The binder covers a patch near the N-terminus of a bacterial YbaK/aminoacyl-tRNA synthetase-associated domain-containing protein: a helix, the loop after it and a short strand.

Target: MTPQEQQVATHLASLGIPFTCYEHPPVSTAEEAEKYWAGIDAFHCKNLFLRNQKGDRHYLVIVKHLKRADLRAVADQIGDGRFSFASPERLMTHLGLTPGSVSPFGLINDADHGVRVVLDRDLKAATLVSFHPNINTATITLTWADFLRFLESCGNRVLYVTV

Starting binder, a nanobody: QVQLVESGGGLVQTGGSLRLSCAASGRTDFLLVMGWFRQAPGKEREFVSSINWNNGRTFYANSVKGRFTISRDNAKNTVYLQMNSLKAEDTAVYYCAAFDLRSRGFNVWEAYLYWGQGTQVTVSS

Numbering runs sequentially along each chain, not by an antibody scheme. All structures and binding changes come from prediction, not laboratory measurement. Each design mutates the template, the best binder so far, and is compared with it.

## Design 1

What do Asn107→Tyr and Ala111→Arg, both in the binder's CDR3 loop, do to binding?

Result: The design is predicted to bind much more weakly. In the template, these residues form backbone hydrogen bonds with target Glu23 and Phe19, respectively. No reliable pose emerges, perhaps because larger side chains disrupt that close approach.

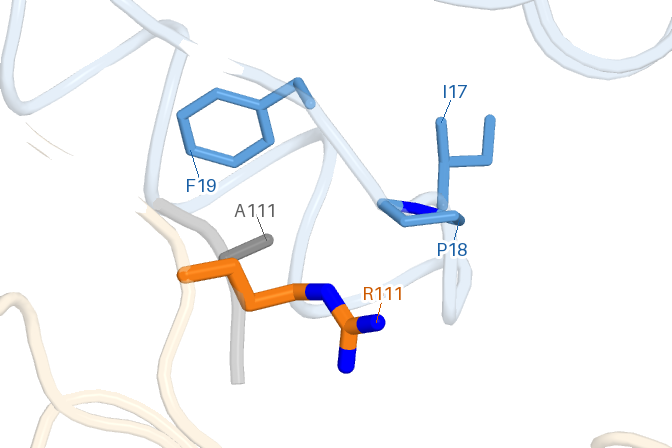
Ala111→Arg near target Pro18 and Phe19, with the old side chain gray, the new one orange and target residues blue. These views use one predicted model apiece and draw its polar contacts as dashes; the text counts only contacts that most of the models share.

## Design 2

How does Leu32→His in CDR1 fare with Tyr112→Phe in CDR3?

Result: The modelled interaction gets weaker. His32 only grazes target Gln6, which leucine packs against. Without its hydroxyl, residue 112 loses both the hydrogen bond to the backbone of target Ala13 and its packing there. Either loss could matter.

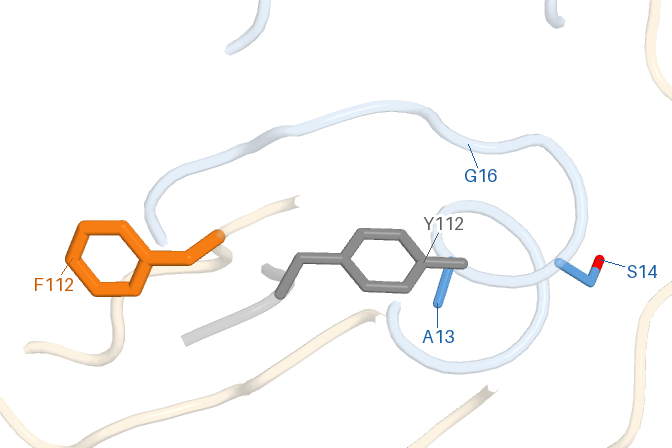
Tyr112→Phe near target Ala13 and Ser14.

## Design 3

What follows from Val33→Ile in CDR1, with Val108→Arg and Tyr112→Arg?

Result: These mutations are expected to reduce affinity. Ile33 adds target Ser14 to its Ala13 contact, and Arg108 adds Thr20 to Tyr22. However, Arg112 loses the hold on target Ala13, and binder Leu101 leaves Gln6, which may outweigh the gains.

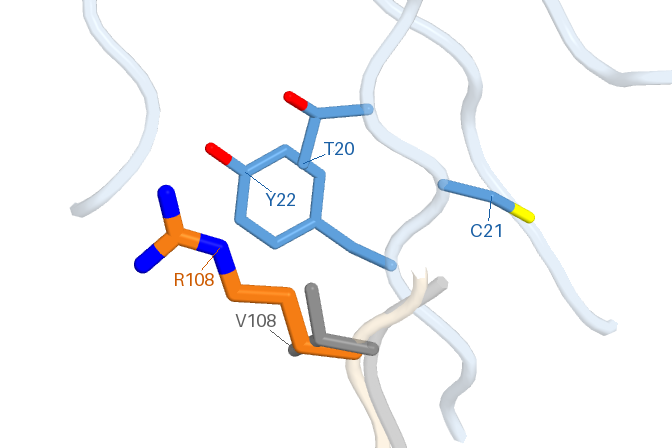
Val108→Arg beside target Thr20 and Tyr22.

## Design 4

What happens with Phe99→Met and Leu101→Tyr in CDR3?

Result: Predicted binding is far weaker, with no dependable pose. The template's Phe99 lies against target Ala9, Ala13 and Phe19, and its Leu101 against Met1 and Gln6. Flexible methionine may cover that nonpolar patch less well than a flat ring, though Tyr101 could also be responsible.

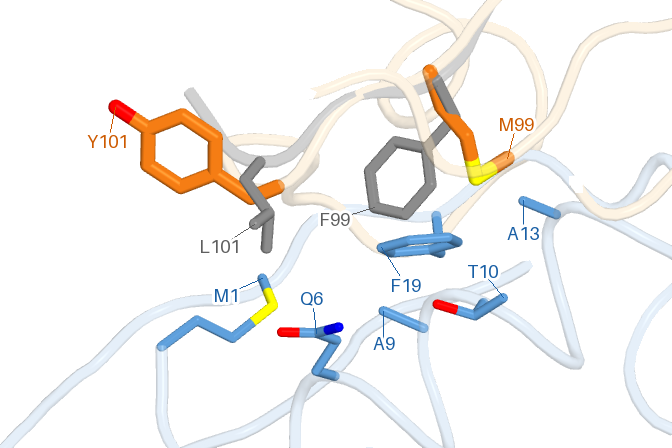
Phe99→Met and Leu101→Tyr overlaid near target Gln6, Ala9, Ala13 and Phe19.

## Design 5

How does the binder respond to Asn54→Gly in CDR2 and Ala111→Gly?

Result: It is predicted to bind more tightly and becomes the template. Residue 54 has no lasting target contact before or after. Gly111 gives up packing on target Phe19 but keeps their backbone hydrogen bond. Glycine may let the loops settle more comfortably, though the contacts do not explain the gain.

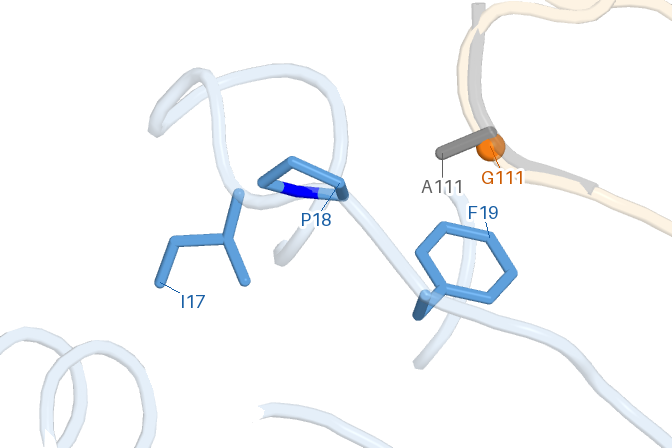
Ala111→Gly beside target Pro18 and Phe19.

## Design 6

What is the effect of Leu32→Ala, Arg102→Tyr, Trp109→Tyr and Leu113→Ala together?

Result: The modelled interaction gets stronger, and all four carry forward. Tyr109 keeps tryptophan's packing on target Met1 and Glu23 and its backbone bond to Cys21. It adds packing on Phe19 and Cys21 and a hydrogen bond to Glu5, making it a plausible, though not isolated, source of the gain. Ala32 gives up target Gln6, while residues 102 and 113 remain without steady contacts.

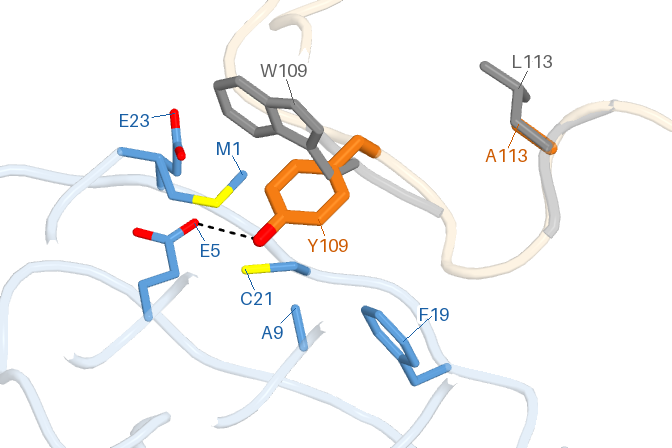
Trp109→Tyr and Leu113→Ala with target Met1, Glu5, Phe19, Cys21 and Glu23.

## Design 7

Where do Trp53→Leu, Gly54→Asp, Tyr109→Gln and Gly111→Val lead?

Result: Expected affinity falls sharply, and the pose shifts. Gln109 merely brushes target Pro18 and Thr20, while Val111 packs on Ala13 and Pro18. The backbone bonds to target Phe19, Cys21 and Glu23 all vanish, suggesting that CDR3 slips out of register with the strand. Residues 53 and 54 still form no steady contact.

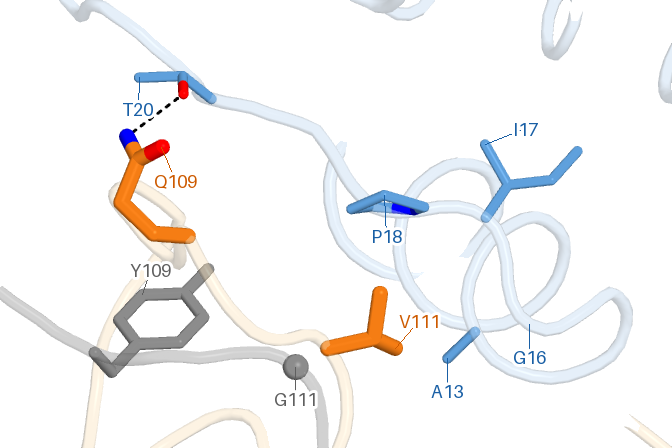
Tyr109→Gln and Gly111→Val in an overlay with target Ala13, Pro18 and Thr20.

## Design 8

What about Asn52→Phe in CDR2, combined with Asn107→Tyr and Tyr112→Arg?

Result: Binding is predicted to be much weaker, and the model cannot place the binder with confidence. Asn52 hardly touches the target, but Asn107 and Tyr112 hold target Glu23 and Ala13. Disturbing both ends of this CDR3 stretch may be the cause.

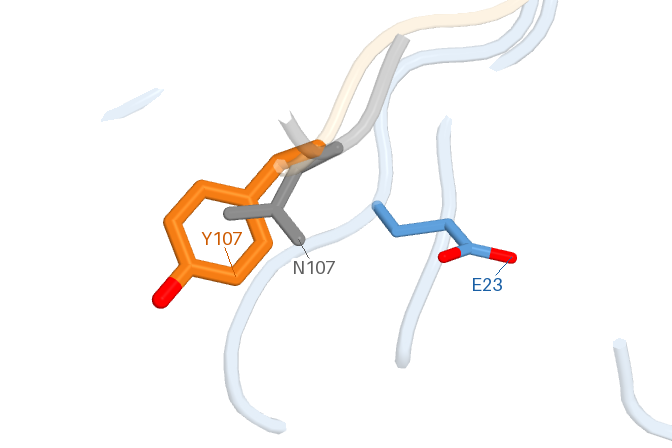
Asn107→Tyr beside target Glu23.

## Design 9

How do Phe99→Pro and Leu101→Lys affect the interaction?

Result: The modelled interaction gets far weaker, leaving no trustworthy pose. Proline removes the ring covering target Ala9, Thr10, Ala13 and Phe19, and constrains the backbone. Lysine brings a charge where leucine packs on target Gln6. Both plausibly spoil the fit against the helix.

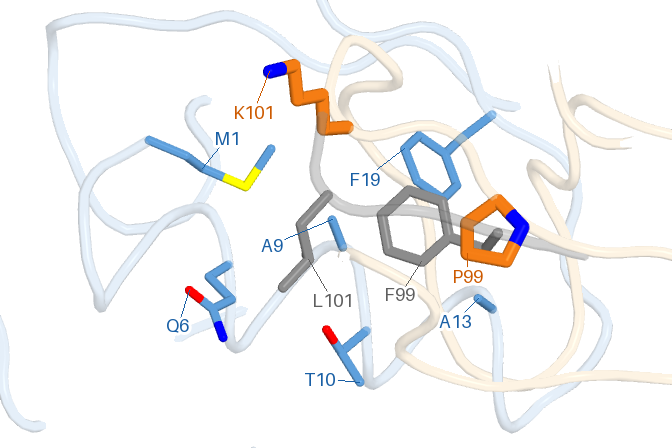
Phe99→Pro and Leu101→Lys overlaid near target Gln6, Ala9, Ala13 and Phe19.

## Design 10

What comes of Ser103→Thr, Tyr109→Arg, Gly111→Ala and Ala113→Leu?

Result: The set is expected to reduce affinity. Arg109 forms salt bridges with target Glu5 and Glu23 and keeps the Cys21 backbone bond, but loses tyrosine's packing on Phe19, Cys21 and Glu23. Charge pairing may not repay that loss. Ala111, which again packs on target Phe19, and Leu113 also undo earlier mutations, blurring the cause. Residues 103 and 113 have no steady contacts.

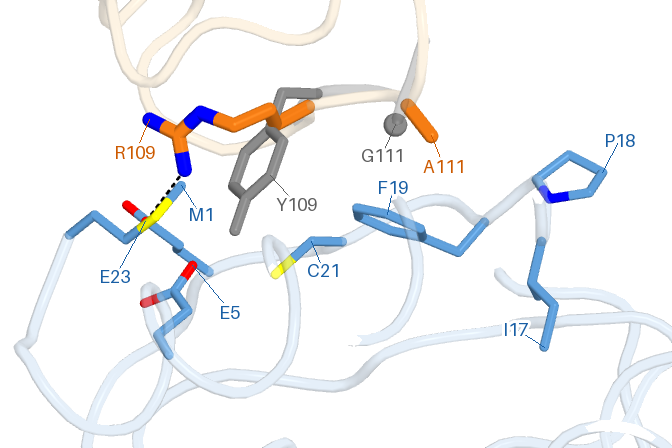
Tyr109→Arg and Gly111→Ala with target Glu5, Phe19, Cys21 and Glu23.

## Design 11

How does CDR3 fare with Asn107→Asp, Val108→Pro and Tyr112→Phe?

Result: The design is predicted to bind far more weakly. Asp107 loses target Glu23, possibly through repulsion between like charges. Pro108 leaves target Tyr22 and only skims Pro18. Phe112 still packs on target Ala13 but cannot hydrogen-bond to it through its side chain.

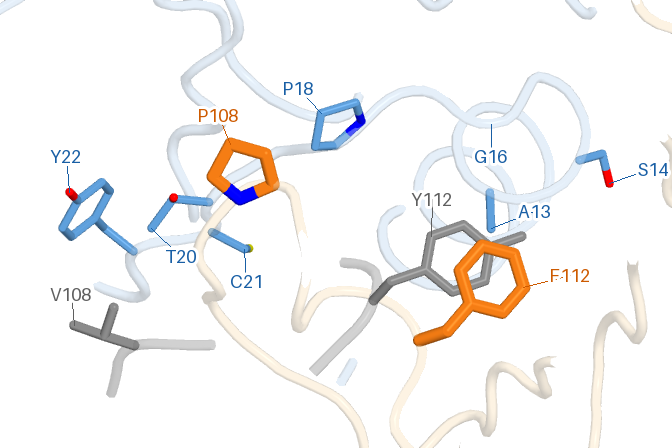
Tyr112→Phe and Val108→Pro near target Ala13, Pro18 and Tyr22.

## Design 12

What do Leu101→Tyr and Tyr109→Val change?

Result: The modelled interaction weakens greatly. Tyr101 still packs on target Gln6, so position 109 is the likelier cause. Valine trades tyrosine's broad contacts for packing on target Pro18, and its backbone bonds to Phe19 instead of Cys21, implying a slide along the strand.

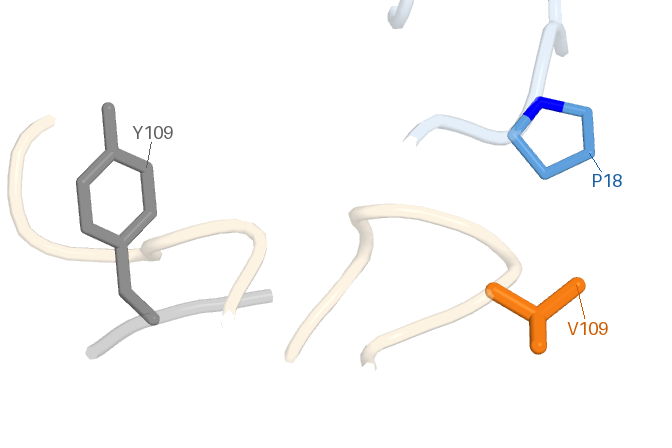
Tyr109→Val in an overlay with target Pro18.

## Design 13

What is the outcome of Phe99→Arg, Glu110→Ser and Tyr112→Met?

Result: A large drop in affinity is expected, and no convincing pose appears. Glu110 only grazes the target, but both replaced rings pack on target Ala13. Arginine probably suits that nonpolar surface poorly, and methionine lacks tyrosine's hydrogen-bonding hydroxyl.

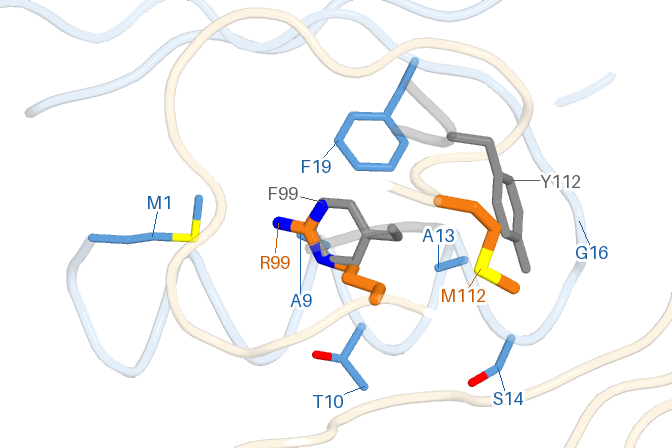
Phe99→Arg and Tyr112→Met near target Ala9, Ala13 and Phe19.

## Design 14

How does Asn52→His perform alongside Glu110→Asn?

Result: Predicted binding is weaker. His52, like asparagine, scarcely reaches target Thr10. Asn110 turns a faint contact with target Thr20 into a hydrogen bond, while binder framework residue Phe37 loses target Gly16. These small changes offer no clear explanation, but an added hydrogen bond evidently guarantees nothing.

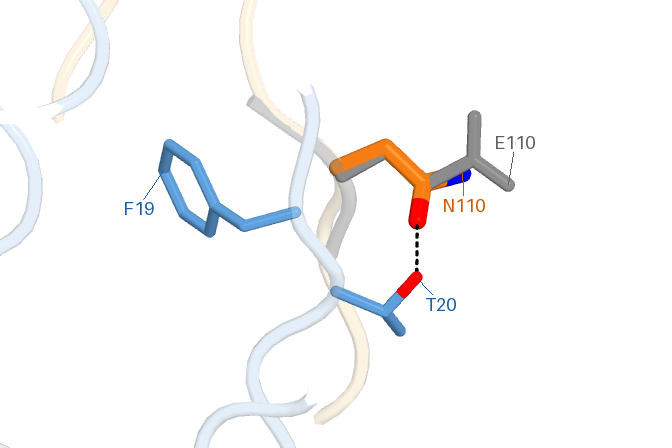
Glu110→Asn beside target Phe19 and Thr20.

## Design 15

And what if Asn52→His comes with Phe106→Ser and Val108→Ile?

Result: This combination is expected to enhance affinity and becomes the template. His52 still only brushes target Thr10, and Ser106 newly grazes Glu23. Ile108 keeps valine's packing on target Tyr22 with a larger nonpolar side chain, and binder Asn107 gains a side-chain hydrogen bond to the Glu23 backbone. Since His52 also occurs in Design 14, the gain more likely comes from the CDR3 pair.

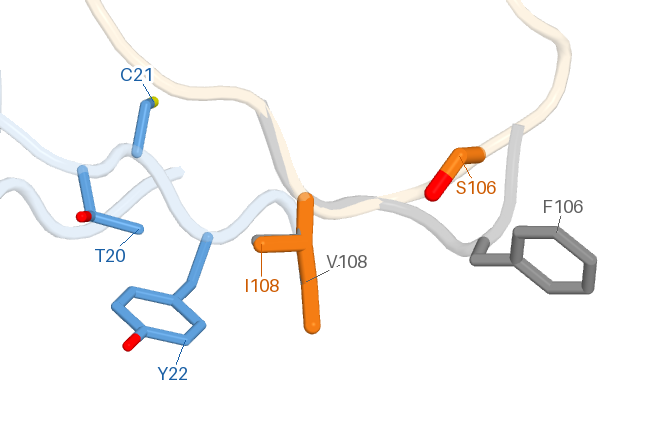
Val108→Ile and Phe106→Ser near target Thr20 and Tyr22.

## Design 16

What happens with Asn107→Lys and Tyr112→Met?

Result: The binder is predicted to bind much more weakly and has no reliable pose. Lysine might seem a good partner for target Glu23, but the template's Asn107 bonds to that residue's backbone, a job for which a short amide may be better suited. Met112 also removes the hydroxyl that holds target Ala13.

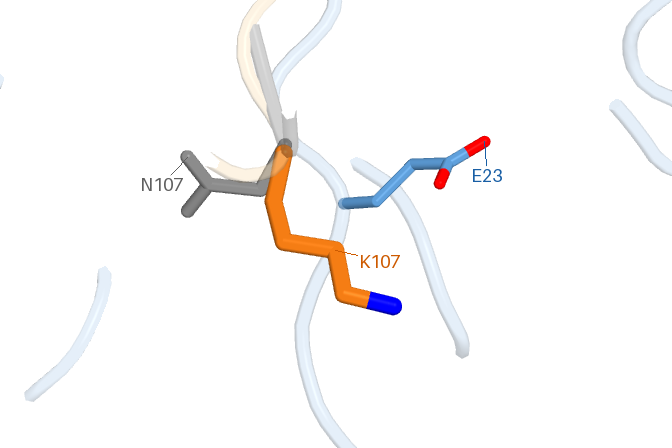
Asn107→Lys beside target Glu23.

## Design 17

What effect do Val33→Ala and Tyr109→Phe have?

Result: The modelled interaction becomes far weaker, with no credible pose. Alanine shortens a side chain that packs on target Ala13, and phenylalanine lacks the hydroxyl that bonds to Glu5. The starting binder docks without that bond, so lost packing from Val33 may matter too.

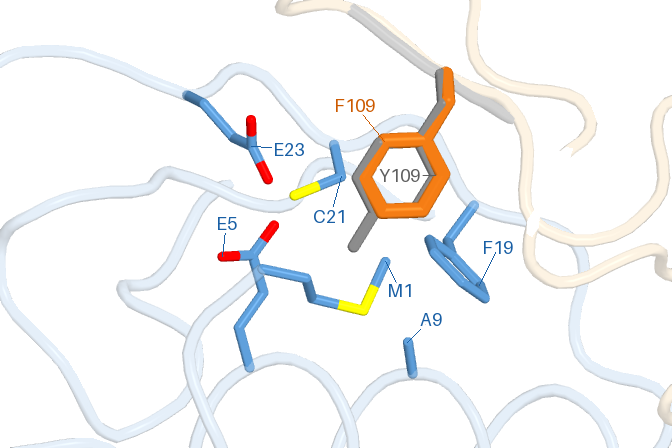
Tyr109→Phe near target Glu5, Phe19, Cys21 and Glu23.

## Design 18

How do Phe99→Ile and Tyr109→Ser fare?

Result: They are expected to reduce affinity greatly, and the binder's placement is uncertain. The rings covering the target's helix face and the surface around Phe19 and Cys21 both disappear. Serine retains a hydroxyl but is probably too short to take over tyrosine's role.

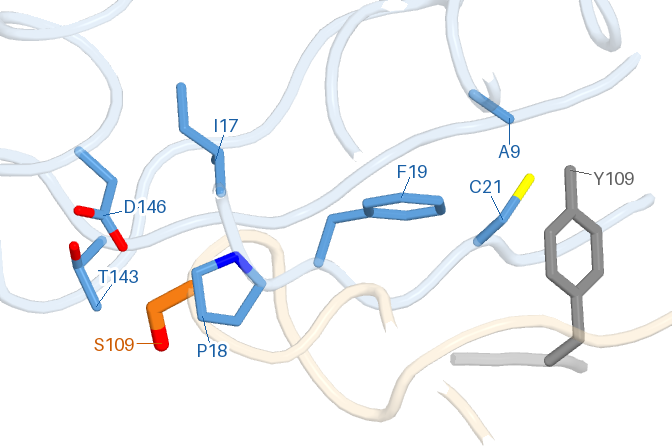
Phe99→Ile and Tyr109→Ser overlaid near target Ala9, Phe19 and Cys21.

## The best design

Design 15 is the best overall, carrying the mutations of Designs 5, 6 and 15. It is predicted to bind far more tightly than the starting nanobody, with a confidently modelled interface.

Final sequence: QVQLVESGGGLVQTGGSLRLSCAASGRTDFLAVMGWFRQAPGKEREFVSSIHWGNGRTFYANSVKGRFTISRDNAKNTVYLQMNSLKAEDTAVYYCAAFDLYSRGSNIYEGYAYWGQGTQVTVSS

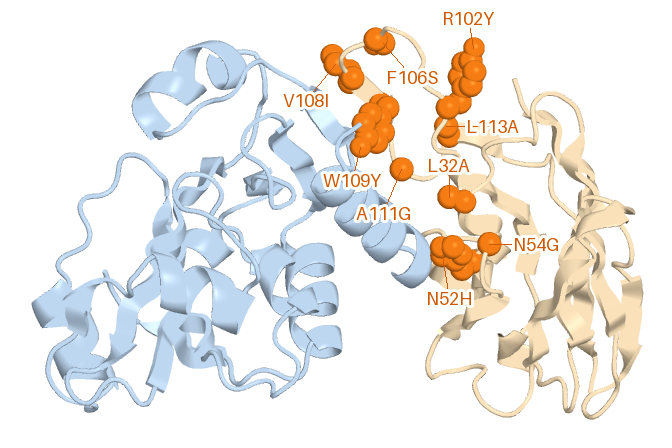
The final complex, with the target pale blue, the binder pale orange and side chains that differ from the start as orange spheres.

## What this target wants

Mutations always come in groups here, so preferences at single positions are inferences. The predictions favor a CDR3 whose backbone at 107, 109 and 111 pairs with target Glu23, Cys21 and Phe19. Along that stretch they favor asparagine at 107, a branched nonpolar residue at 108 against target Tyr22, and glycine at 111. Tyrosine suits 109, packing broadly while reaching target Glu5. Binder Glu110 rests on target Thr20.

Against the helix, they favor Phe99 over the patch around target Ala9, Ala13 and Phe19, Leu101 on Gln6, and Val33 on Ala13, with the Tyr112 hydroxyl bonding to the Ala13 backbone. Binder Phe47, Ser50 and Phe59, never mutated, cover target Ser14 to Gly16.

The predictions argue against losing the rings at 99, 109 or 112, removing either tyrosine's hydroxyl, placing bulk or charge at 107, enlarging 111, and putting proline at 99 or 108.